Interviewer: The target is a DUF4440 domain-containing protein from Bacteria, and the binder is a nanobody. Residues are numbered sequentially along each chain as shown.

Target sequence: MRPALALPLLLLATACATTQAPAPSTAPDTDALAREVAAAETAFARSMAERDFETFASHIADDAIFQPGPATLRGKPAILAAWSKYFEGPEAPFSWKPETVVVLDSGQLAQSKGPVFNPAGEPILEFRSTWRREADGEWKVVFDDGTCLCPRGG

Starting nanobody sequence: QVQLVESGGGLVQAGGSLRLSCAVSGRTSGIKSVGWFRQAPGKEREFVATILLSVDFPLYADSVKGRFTISRDTAKNMVFLQMNSLKIEDTALYYCAVALRGGVYRALRPENYNYWGQGTQVTVSS

The two are predicted to dock like this:
């Protein structure tokens, strides 16, 4: 008969420092939102190519400001009045596509930019558009301008 | 089917004003634009003005821009053409017309309009 010596169990107070799993991020996924804005800009450009003025208008916020040069077009009615002439013929007078999209960390504003092409397919301008995320989650353009594809000397 | 009734034509002195009305009835839910066209003797029917309904956006021929105003009363299914500073060259038979397909390009062309009124005569005298 062997007597079993019970050694006292040392209670290692290993604090279960389970490193807390990082809380799920609540920040917007800006890469996914950039893809949404690129799709919105592409649909906006497609409405011009398809001669679809009503869909073109649907992408523009009511309070939008366009600055296509030294002029300022304030509000959707003024923008549509100035841009409707580009829809009068069977062919679009220019085309564009998004090349770069960046989204604020808030997920509420984005800027897209890219080339504008003449009917021959030559780049003539760089457009810049600012898109706002509306309460329903849709994107609307709120600012738009264009810059010559030439050295900016001033 | 859509029915159109124009009214408000008549005789007016140069520099005067007239207001044309178009009553639109029938199957109105598919209408994309309501426009005004005119035809002078020996000439083809020409575009005057239209309104793109989904965007509430007026378009004008260059010859009338600044003088004519198109408007609508949605509750009454009425479209109006206010004609100011009338010229002898504005003398024509004026037609109201409805298009079932949208777009600025289509809205400028009479061949893209599906339903037409009988016309109302406008005569501008010196």
């Amino acid at each position: 008969m062997r007597p079993a010596l019970a050694l006292p169990l040392l209670l290692l107070a290993t604090a279960c420092a389970t490193t807390q799993a990082p809380a799920p991020s609540t920040a917007p996924d800006t890469d996914a939102l950039a893809r949404e804005v690129a799709a919105a800009e592409t649909a906006f450009a497609r409405s011009m190519a398809e001669r679809d003025f009503e869909t073109f208008a649907s992408h523009i916020a009511d309070d939008a400001i366009f600055q296509p040069g030294p002029a300022t077009l304030r509000g959707k009615p003024a923008i549509l009045a100035a841009w409707s002439k580009y829809f009068e013929g069977p062919e679009a007078p220019f085309s564009w596509k998004p090349e770069t999209v960046v989204v604020l960390d808030s997920g509420q504003l984005a800027q897209s930019k890219g080339p504008v092409f003449n009917p021959a397919g030559e780049p003539i301008l760089e457009f810049r558009s600012t898109w706002r995320r509306e309460a329903d989650g849709e994107w609307k353009v709120v600012f738009d301008d264009g810059t010559c594809l030439c050295p900016r000397g001033g | 089917q859509v029915q159109l009734v124009e009214s408000g034509g008549g005789l007016v002195q140069a520099g005067g004003s007239l207001r044309l009305s178009c009553a639109v009835s029938g199957r109105t839910s598919g209408i994309k634009s309501v426009g005004w066209f005119r035809q002078a003797p020996g000439k083809e029917r020409e575009f005057v003005a239209t309104i793109l309904l989904s965007v509430d956006f007026p378009l004008y021929a260059d010859s009338v821009k600044g003088r004519f105003t198109i408007s609508r009363d949605t509750a009454k299914n009425m479209v109006f053409l206010q004609m100011n500073s009338l010229k002898i060259e504005d003398t024509a038979l004026y037609y109201c017309a409805v298009a079932l397909r949208g777009g600025v390009y289509r809205a400028l062309r009479p061949e893209n309009y599906n339903y037409w009124g009988q016309g109302t005569q406008v005569t501008v005298s010196s």

Everything discussed here, structures and outcomes alike, is computed rather than measured, and no experiment has checked it.

Interviewer: The first round tests Phe57→Glu/Leu59→Ile in CDR2, with the starting design as the reference. Phe57 packs against the target's Phe53, Leu80, Ala81 and Ser84, while Leu59 only grazes Ser84. Does the variant retain, exceed or fall short of the reference's binding?

Designer: It falls far short in the prediction, so the starting design stays the reference. The model no longer places the binder with confidence, which leaves no new contacts to read. A likely reason is that Glu57 brings a negative charge to a largely greasy patch, though the pair doesn't separate its effect from that of Ile59.

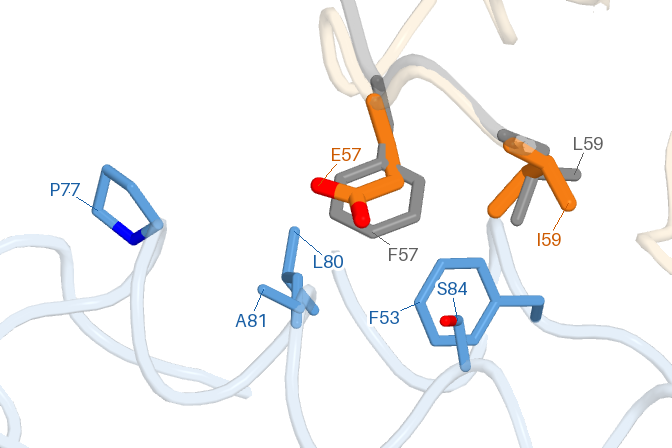
Phe57→Glu/Leu59→Ile, with the old side chains in gray, the new ones in orange and the target's Phe53, Pro77, Leu80, Ala81 and Ser84 in blue. Throughout, dashed lines are the polar contacts of just the one model drawn; only those that persist from model to model count as bonds in the text.

Interviewer: The next round combines Leu52→Lys/Ser54→Arg in CDR2 with Leu108→Tyr in CDR3. In the reference, Leu52 packs on the target's Phe53, Ser54 lightly touches Glu54, and Leu108 lies against Glu88. I'm curious whether this leaves the target bound more firmly.

Designer: No, much less firmly by prediction, and the reference is unchanged. Again there is no reliable placement. Lysine and arginine could suit the acidic Glu54, but Lys52 also gives up a greasy side chain beside Phe53, which may be part of the problem. The three mutations can't be judged separately.

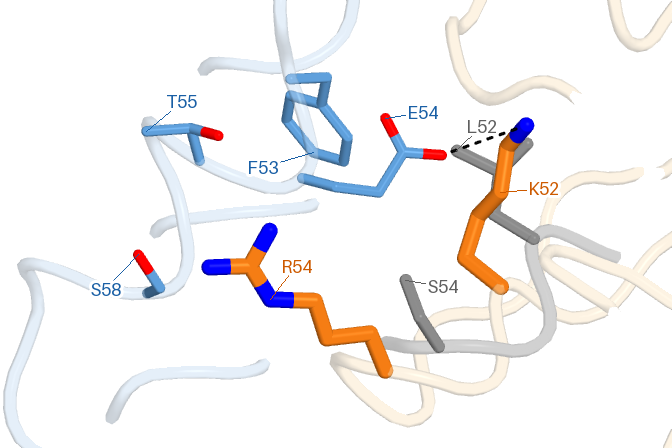
Leu52→Lys and Ser54→Arg, near the target's Phe53, Glu54, Thr55 and Ser58.

Interviewer: Now a single mutation, Val55→Leu in CDR2. Val55 packs on the target's Glu54. Is binding better after it, or not?

Designer: Better, yes, in the prediction, and Leu55 is carried into the new reference. Leu55 still packs on Glu54 and now also reaches the target's Phe53 and Ala57. The longer greasy side chain probably covers more of that surface.

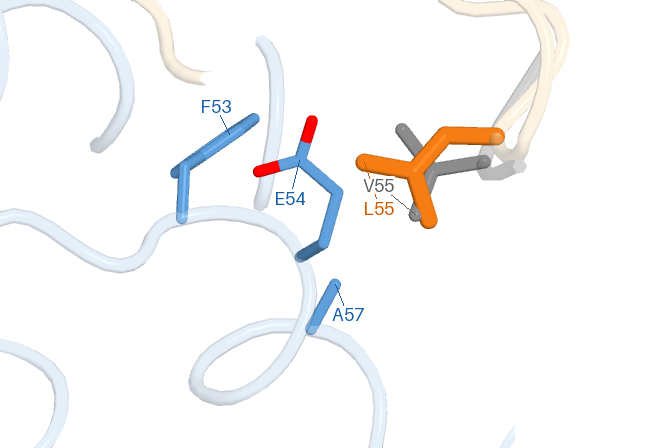
Val55→Leu, beside the target's Phe53, Glu54 and Ala57.

Interviewer: Next door is Ser54→Asp. Ser54 makes only a slight contact with the target's Glu54. What happens to binding when the binder carries this mutation?

Designer: It probably stays about level, and the reference keeps Ser54. Asp54 makes the same slight contact with Glu54. Two negative charges would normally repel, but the contact may be too light for that to matter much.

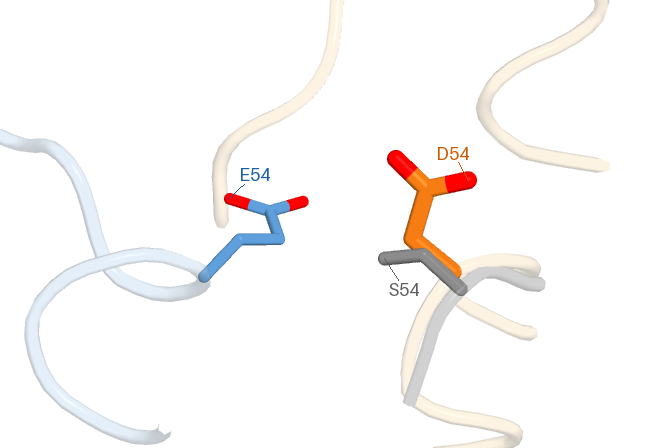
Ser54→Asp, with the target's Glu54.

Interviewer: On to CDR3 and Tyr105→Pro. The backbone of Tyr105 hydrogen-bonds with the backbone of the target's Phe87, and the residue packs on Glu88, Gly89 and Pro90. Does the variant retain, exceed or fall short of the reference's binding?

Designer: It is predicted to fall far short, and Tyr105 stays. The binder loses its dependable placement on the target. Proline lacks tyrosine's aromatic ring and stiffens the backbone, so either change could plausibly be to blame.

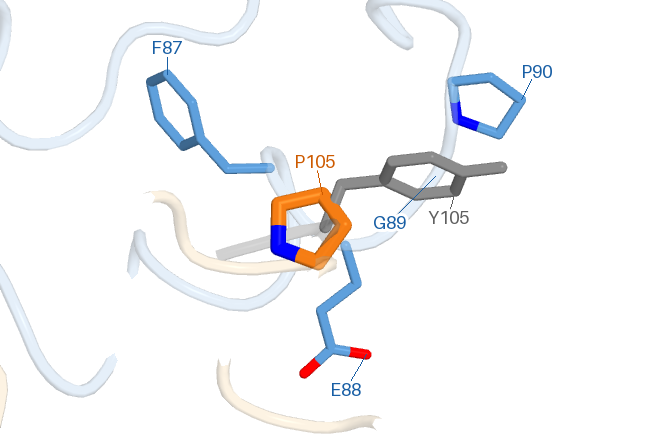
Tyr105→Pro, near the target's Phe87, Glu88, Gly89 and Pro90.

Interviewer: This round spans two loops with Ser54→Ile/Leu59→Phe/Arg109→Ser. Ser54 and Leu59 touch the target's Glu54 and Ser84 only lightly, while the Arg109 side chain hydrogen-bonds to the backbone of Glu88. Is the target held more firmly than by the reference?

Designer: No, far less firmly, according to the prediction. None of the three is kept, and no trustworthy pose emerges. Serine is shorter than arginine and uncharged, so losing the Arg109 hydrogen bond is one plausible cause, but the round doesn't isolate it.

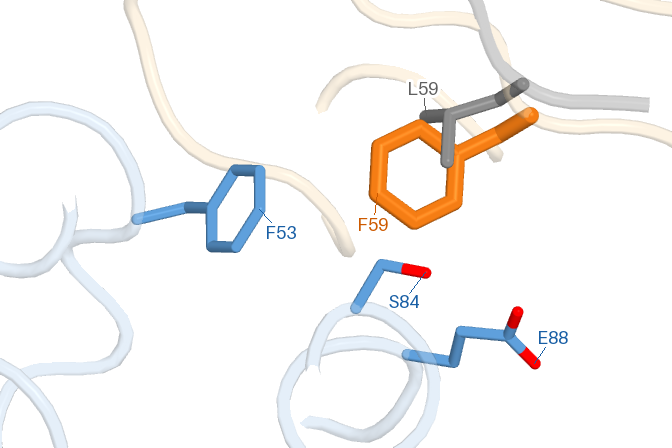
Leu59→Phe, near the target's Phe53, Ser84 and Glu88.

Interviewer: Next comes Leu55→Trp/Tyr105→Trp/Leu108→Tyr. Leu55 packs on the target's Phe53, Glu54 and Ala57. Tyr105 has its backbone bond with Phe87 and its packing on Glu88, Gly89 and Pro90, and Leu108 rests on Glu88. Is binding better, or not?

Designer: Not. It's predicted to be much worse, and the reference stands. The model can't settle on a position for this binder. Three larger aromatic side chains may be too bulky for a surface that the smaller ones already fit, but which of them does the harm is unknown.

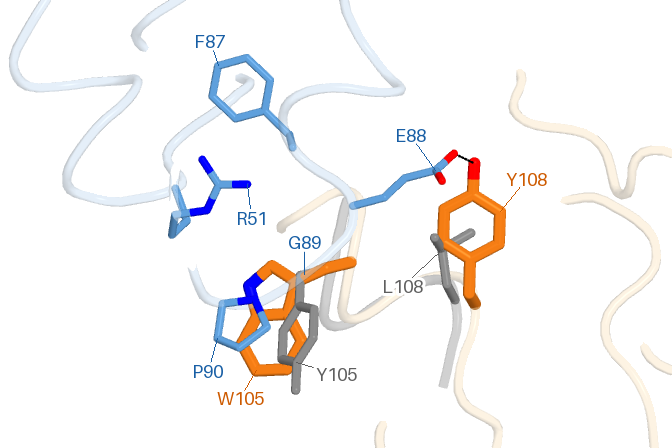
Tyr105→Trp and Leu108→Tyr, near the target's Arg51, Phe87, Glu88, Gly89 and Pro90.

Interviewer: Back to position 57, this time with Phe57→Tyr alone. The reference's Phe57 sits against the target's Phe53, Leu80, Ala81 and Ser84. What happens to binding?

Designer: It probably deteriorates, and by a lot, so Phe57 remains. The confident placement disappears. Tyrosine keeps the ring and adds one hydroxyl, so the likely trouble is a polar group, or simply its extra size, in a snug and mostly greasy site.

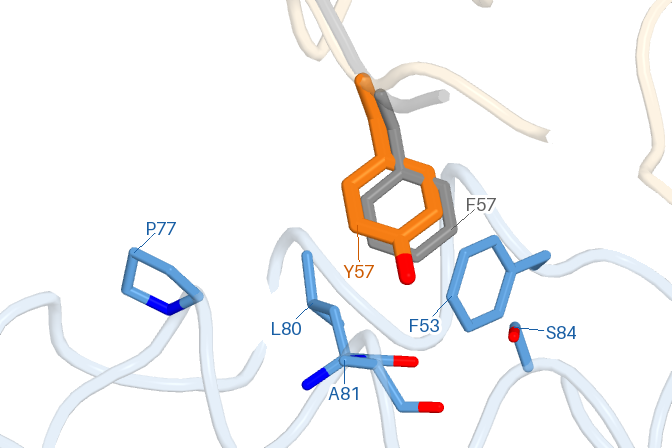
Phe57→Tyr, near the target's Phe53, Pro77, Leu80, Ala81 and Ser84.

Interviewer: Another single mutation, Val104→Ile in CDR3. Val104 packs on the target's Phe53, Phe87 and Glu88. Does the variant retain, exceed or fall short of the reference's binding?

Designer: It exceeds it in the prediction, and Ile104 joins Leu55 in the new reference. Ile104 keeps all three contacts and adds Ser84. The extra carbon probably fills space between the two phenylalanines more fully.

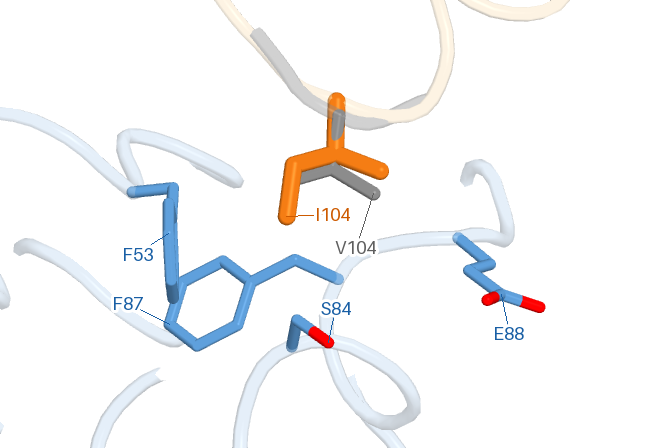
Val104→Ile, near the target's Phe53, Ser84, Phe87 and Glu88.

Interviewer: Now Ser54→Tyr/Leu55→Asp/Gly103→Tyr. Ser54 grazes the target's Glu54, Leu55 packs on Phe53, Glu54 and Ala57, and the backbone of Gly103 hydrogen-bonds to Glu54. Does this bind more firmly than the reference?

Designer: No, far less firmly as modelled, and nothing is carried forward. There is no confident arrangement to examine. Asp55 would swap a greasy side chain for a negative charge close to Glu54, which looks unfavorable, but the two new tyrosines may contribute as well.

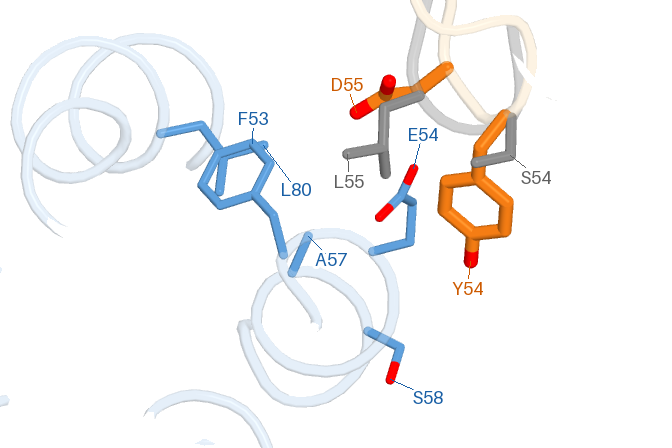
Leu55→Asp and Ser54→Tyr, laid onto the earlier design's pose, near the target's Phe53, Glu54, Ala57, Ser58 and Leu80.

Interviewer: This round is Leu55→Val/Ile104→Val/Tyr105→Ile. Leu55 covers the target's Phe53, Glu54 and Ala57; Ile104 covers Phe53, Ser84, Phe87 and Glu88; Tyr105 pairs with the Phe87 backbone and packs on Glu88, Gly89 and Pro90. Is binding better, or not?

Designer: Not. The prediction is far worse, and the reference holds. The pose is lost. With both valines back, this is the starting design plus Tyr105→Ile, and the starting design does have a confident pose. Suspicion therefore falls on Ile105, which lacks the aromatic ring.

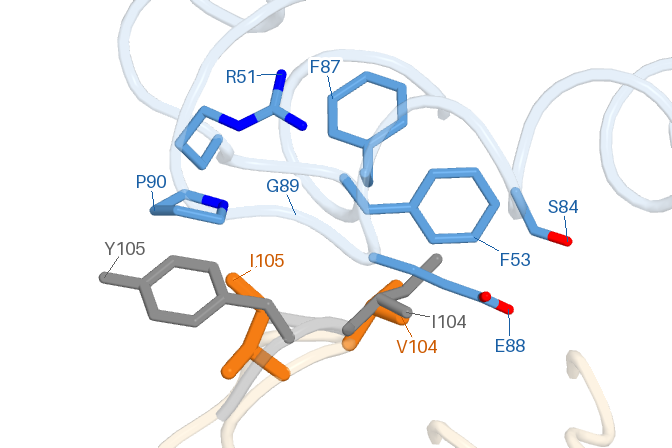
Ile104→Val and Tyr105→Ile, near the target's Arg51, Phe53, Ser84, Phe87, Glu88, Gly89 and Pro90.

Interviewer: Next, Ala99→Ser/Gly102→Asn in CDR3. Ala99 has no steady contact with the target, and Gly102 just brushes Glu54. What happens to binding?

Designer: It probably improves, and both mutations enter the reference. Asn102 hydrogen-bonds to the target's Asp52 and packs on Asp52 and Glu54, while Ser99 still touches nothing steadily. Elsewhere, Leu52 gains packing on Glu54, and the Arg106 side chain gains a hydrogen bond to the backbone of Glu50. Asn102's polar side chain likely helps, though this round alone can't prove it.

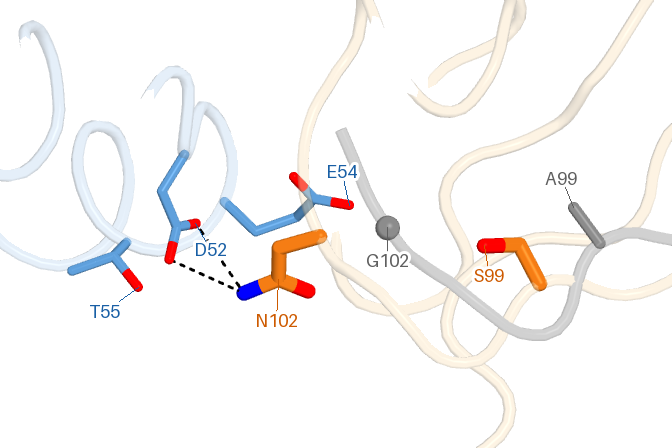
Gly102→Asn and Ala99→Ser, near the target's Asp52, Glu54 and Thr55.

Interviewer: Now Ile104→Val by itself. Ile104 packs on the target's Phe53, Ser84, Phe87 and Glu88. Does the variant retain, exceed or fall short of the reference's binding?

Designer: It falls far short in the prediction, so Ile104 stays. Val104 keeps Phe53, Phe87 and Glu88 but loses Ser84, and Leu52 loses its packing on Glu54. The smaller side chain probably leaves the site less well filled.

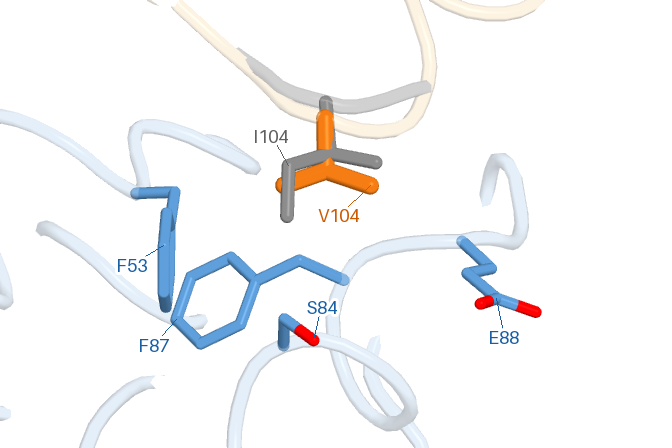
Ile104→Val, near the target's Phe53, Ser84, Phe87 and Glu88.

Interviewer: The next combination is Leu55→Val/Leu108→Arg/Asn114→Asp. In this reference Leu55 packs on the target's Phe53, Glu54, Ala57 and Leu80, Leu108 packs on Glu88, and Asn114 has no steady contact. Is the target bound more firmly?

Designer: Yes, more firmly by prediction, and all three are carried forward. Arg108 forms a salt bridge with Glu88, an attraction between opposite charges that may explain the gain. Val55 keeps only Glu54 and Leu80, and Asp114 still makes no steady contact. The credit can't be divided with certainty.

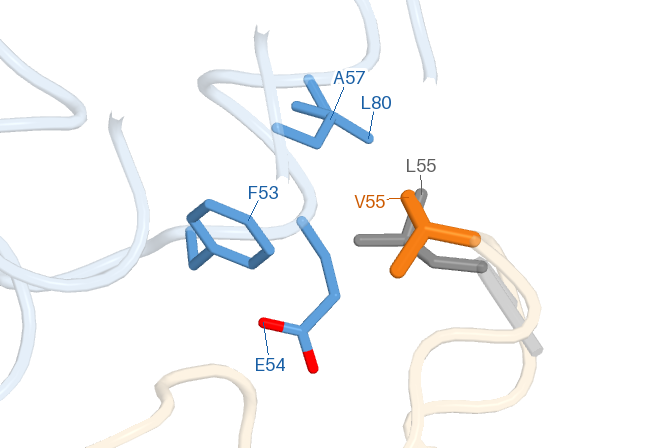
Leu55→Val, near the target's Phe53, Glu54, Ala57 and Leu80.

Interviewer: Then Asn102→Gly alone. Asn102 hydrogen-bonds to the target's Asp52 and packs on Asp52 and Glu54. Is binding better, or not?

Designer: Not. It's predicted to be far worse, and Asn102 stays. Gly102 merely brushes Glu54. The Arg106 side chain also loses a hydrogen bond to the backbone of Arg51, while Val55 gains packing on Phe53. Glycine has no side chain to replace asparagine's polar contacts, which probably matters most.

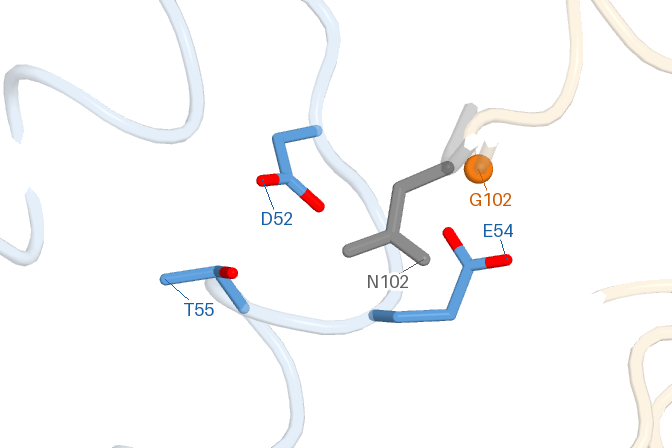
Asn102→Gly, near the target's Asp52, Glu54 and Thr55.

Interviewer: And Asn112→Phe in CDR3? Asn112 has no steady contact with the target. What happens to binding?

Designer: It probably deteriorates sharply, and Asn112 is retained. Phe112 makes no steady contact either, yet Asn102 loses both its hydrogen bond to Asp52 and its packing there. Val55 trades Leu80 for Ala57. The bulky ring may disturb the loop indirectly, but the contacts don't show how.

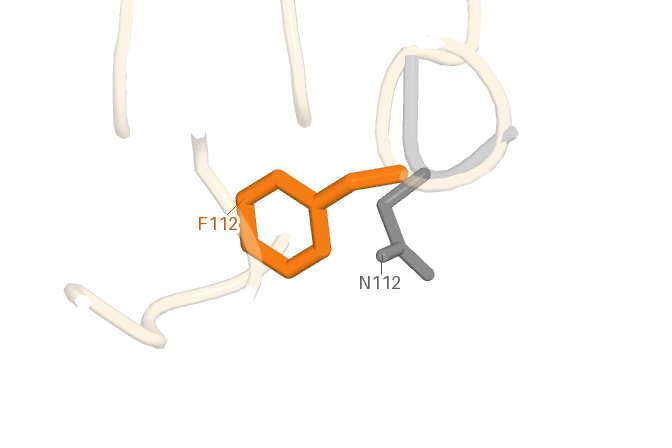
Asn112→Phe, with the old binder laid onto the new pose and no target residue close enough to be drawn.

Interviewer: Which design is the overall best, then?

Designer: The one from the Leu55→Val/Leu108→Arg/Asn114→Asp round. Compared with the start, it carries Ala99→Ser, Gly102→Asn, Val104→Ile, Leu108→Arg and Asn114→Asp, with position 55 back to valine. It is predicted to bind far better than the starting design.

Final nanobody sequence: QVQLVESGGGLVQAGGSLRLSCAVSGRTSGIKSVGWFRQAPGKEREFVATILLSVDFPLYADSVKGRFTISRDTAKNMVFLQMNSLKIEDTALYYCAVSLRNGIYRARRPENYDYWGQGTQVTVSS

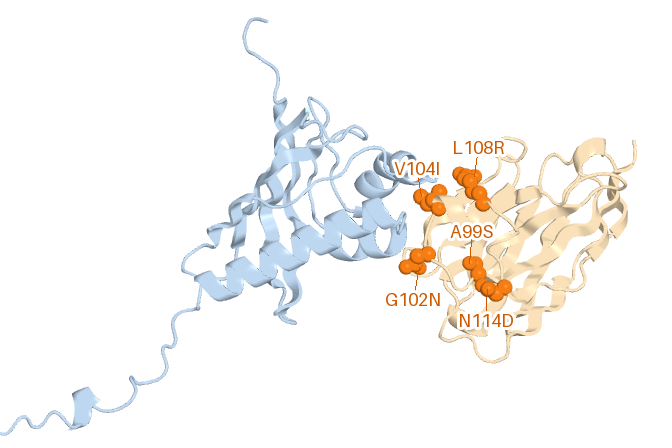
The whole final complex, with the target in pale blue, the binder in pale orange and the side chains that differ from the start as orange spheres.

Interviewer: What does this target want from a binder?

Designer: The predictions favor a greasy center with polar or positively charged contacts around it. At the center, they favor phenylalanine at binder position 57, against the target's Phe53, Leu80, Ala81 and Ser84; even tyrosine fails there. Position 104 prefers isoleucine to valine, in two separate single-mutation tests.

Around that center, Asn102 suits the target's Asp52 and Glu54, and removing it alone is costly. Arg108 plausibly suits Glu88, though it arrives with other mutations. Arg106 bonds to the backbone of Glu50 and Arg51, but no round changes it directly.

Tyr105 looks worth keeping: proline alone fails, and isoleucine and tryptophan fail in combinations. Position 55 accepts valine or leucine. Leucine helps early on, yet valine sits in the best design, so neither is always better. Leu52 and Gly103 also touch the target, but their replacements fail only in company, so the evidence there is weaker.

As for what to avoid, the predictions disfavor polar or charged groups at position 57 and a bulky ring at position 112, even though residue 112 doesn't touch the target. Aspartate at position 54 is tolerated without benefit. Where mutations fail together, the blame stays shared until each is tried alone.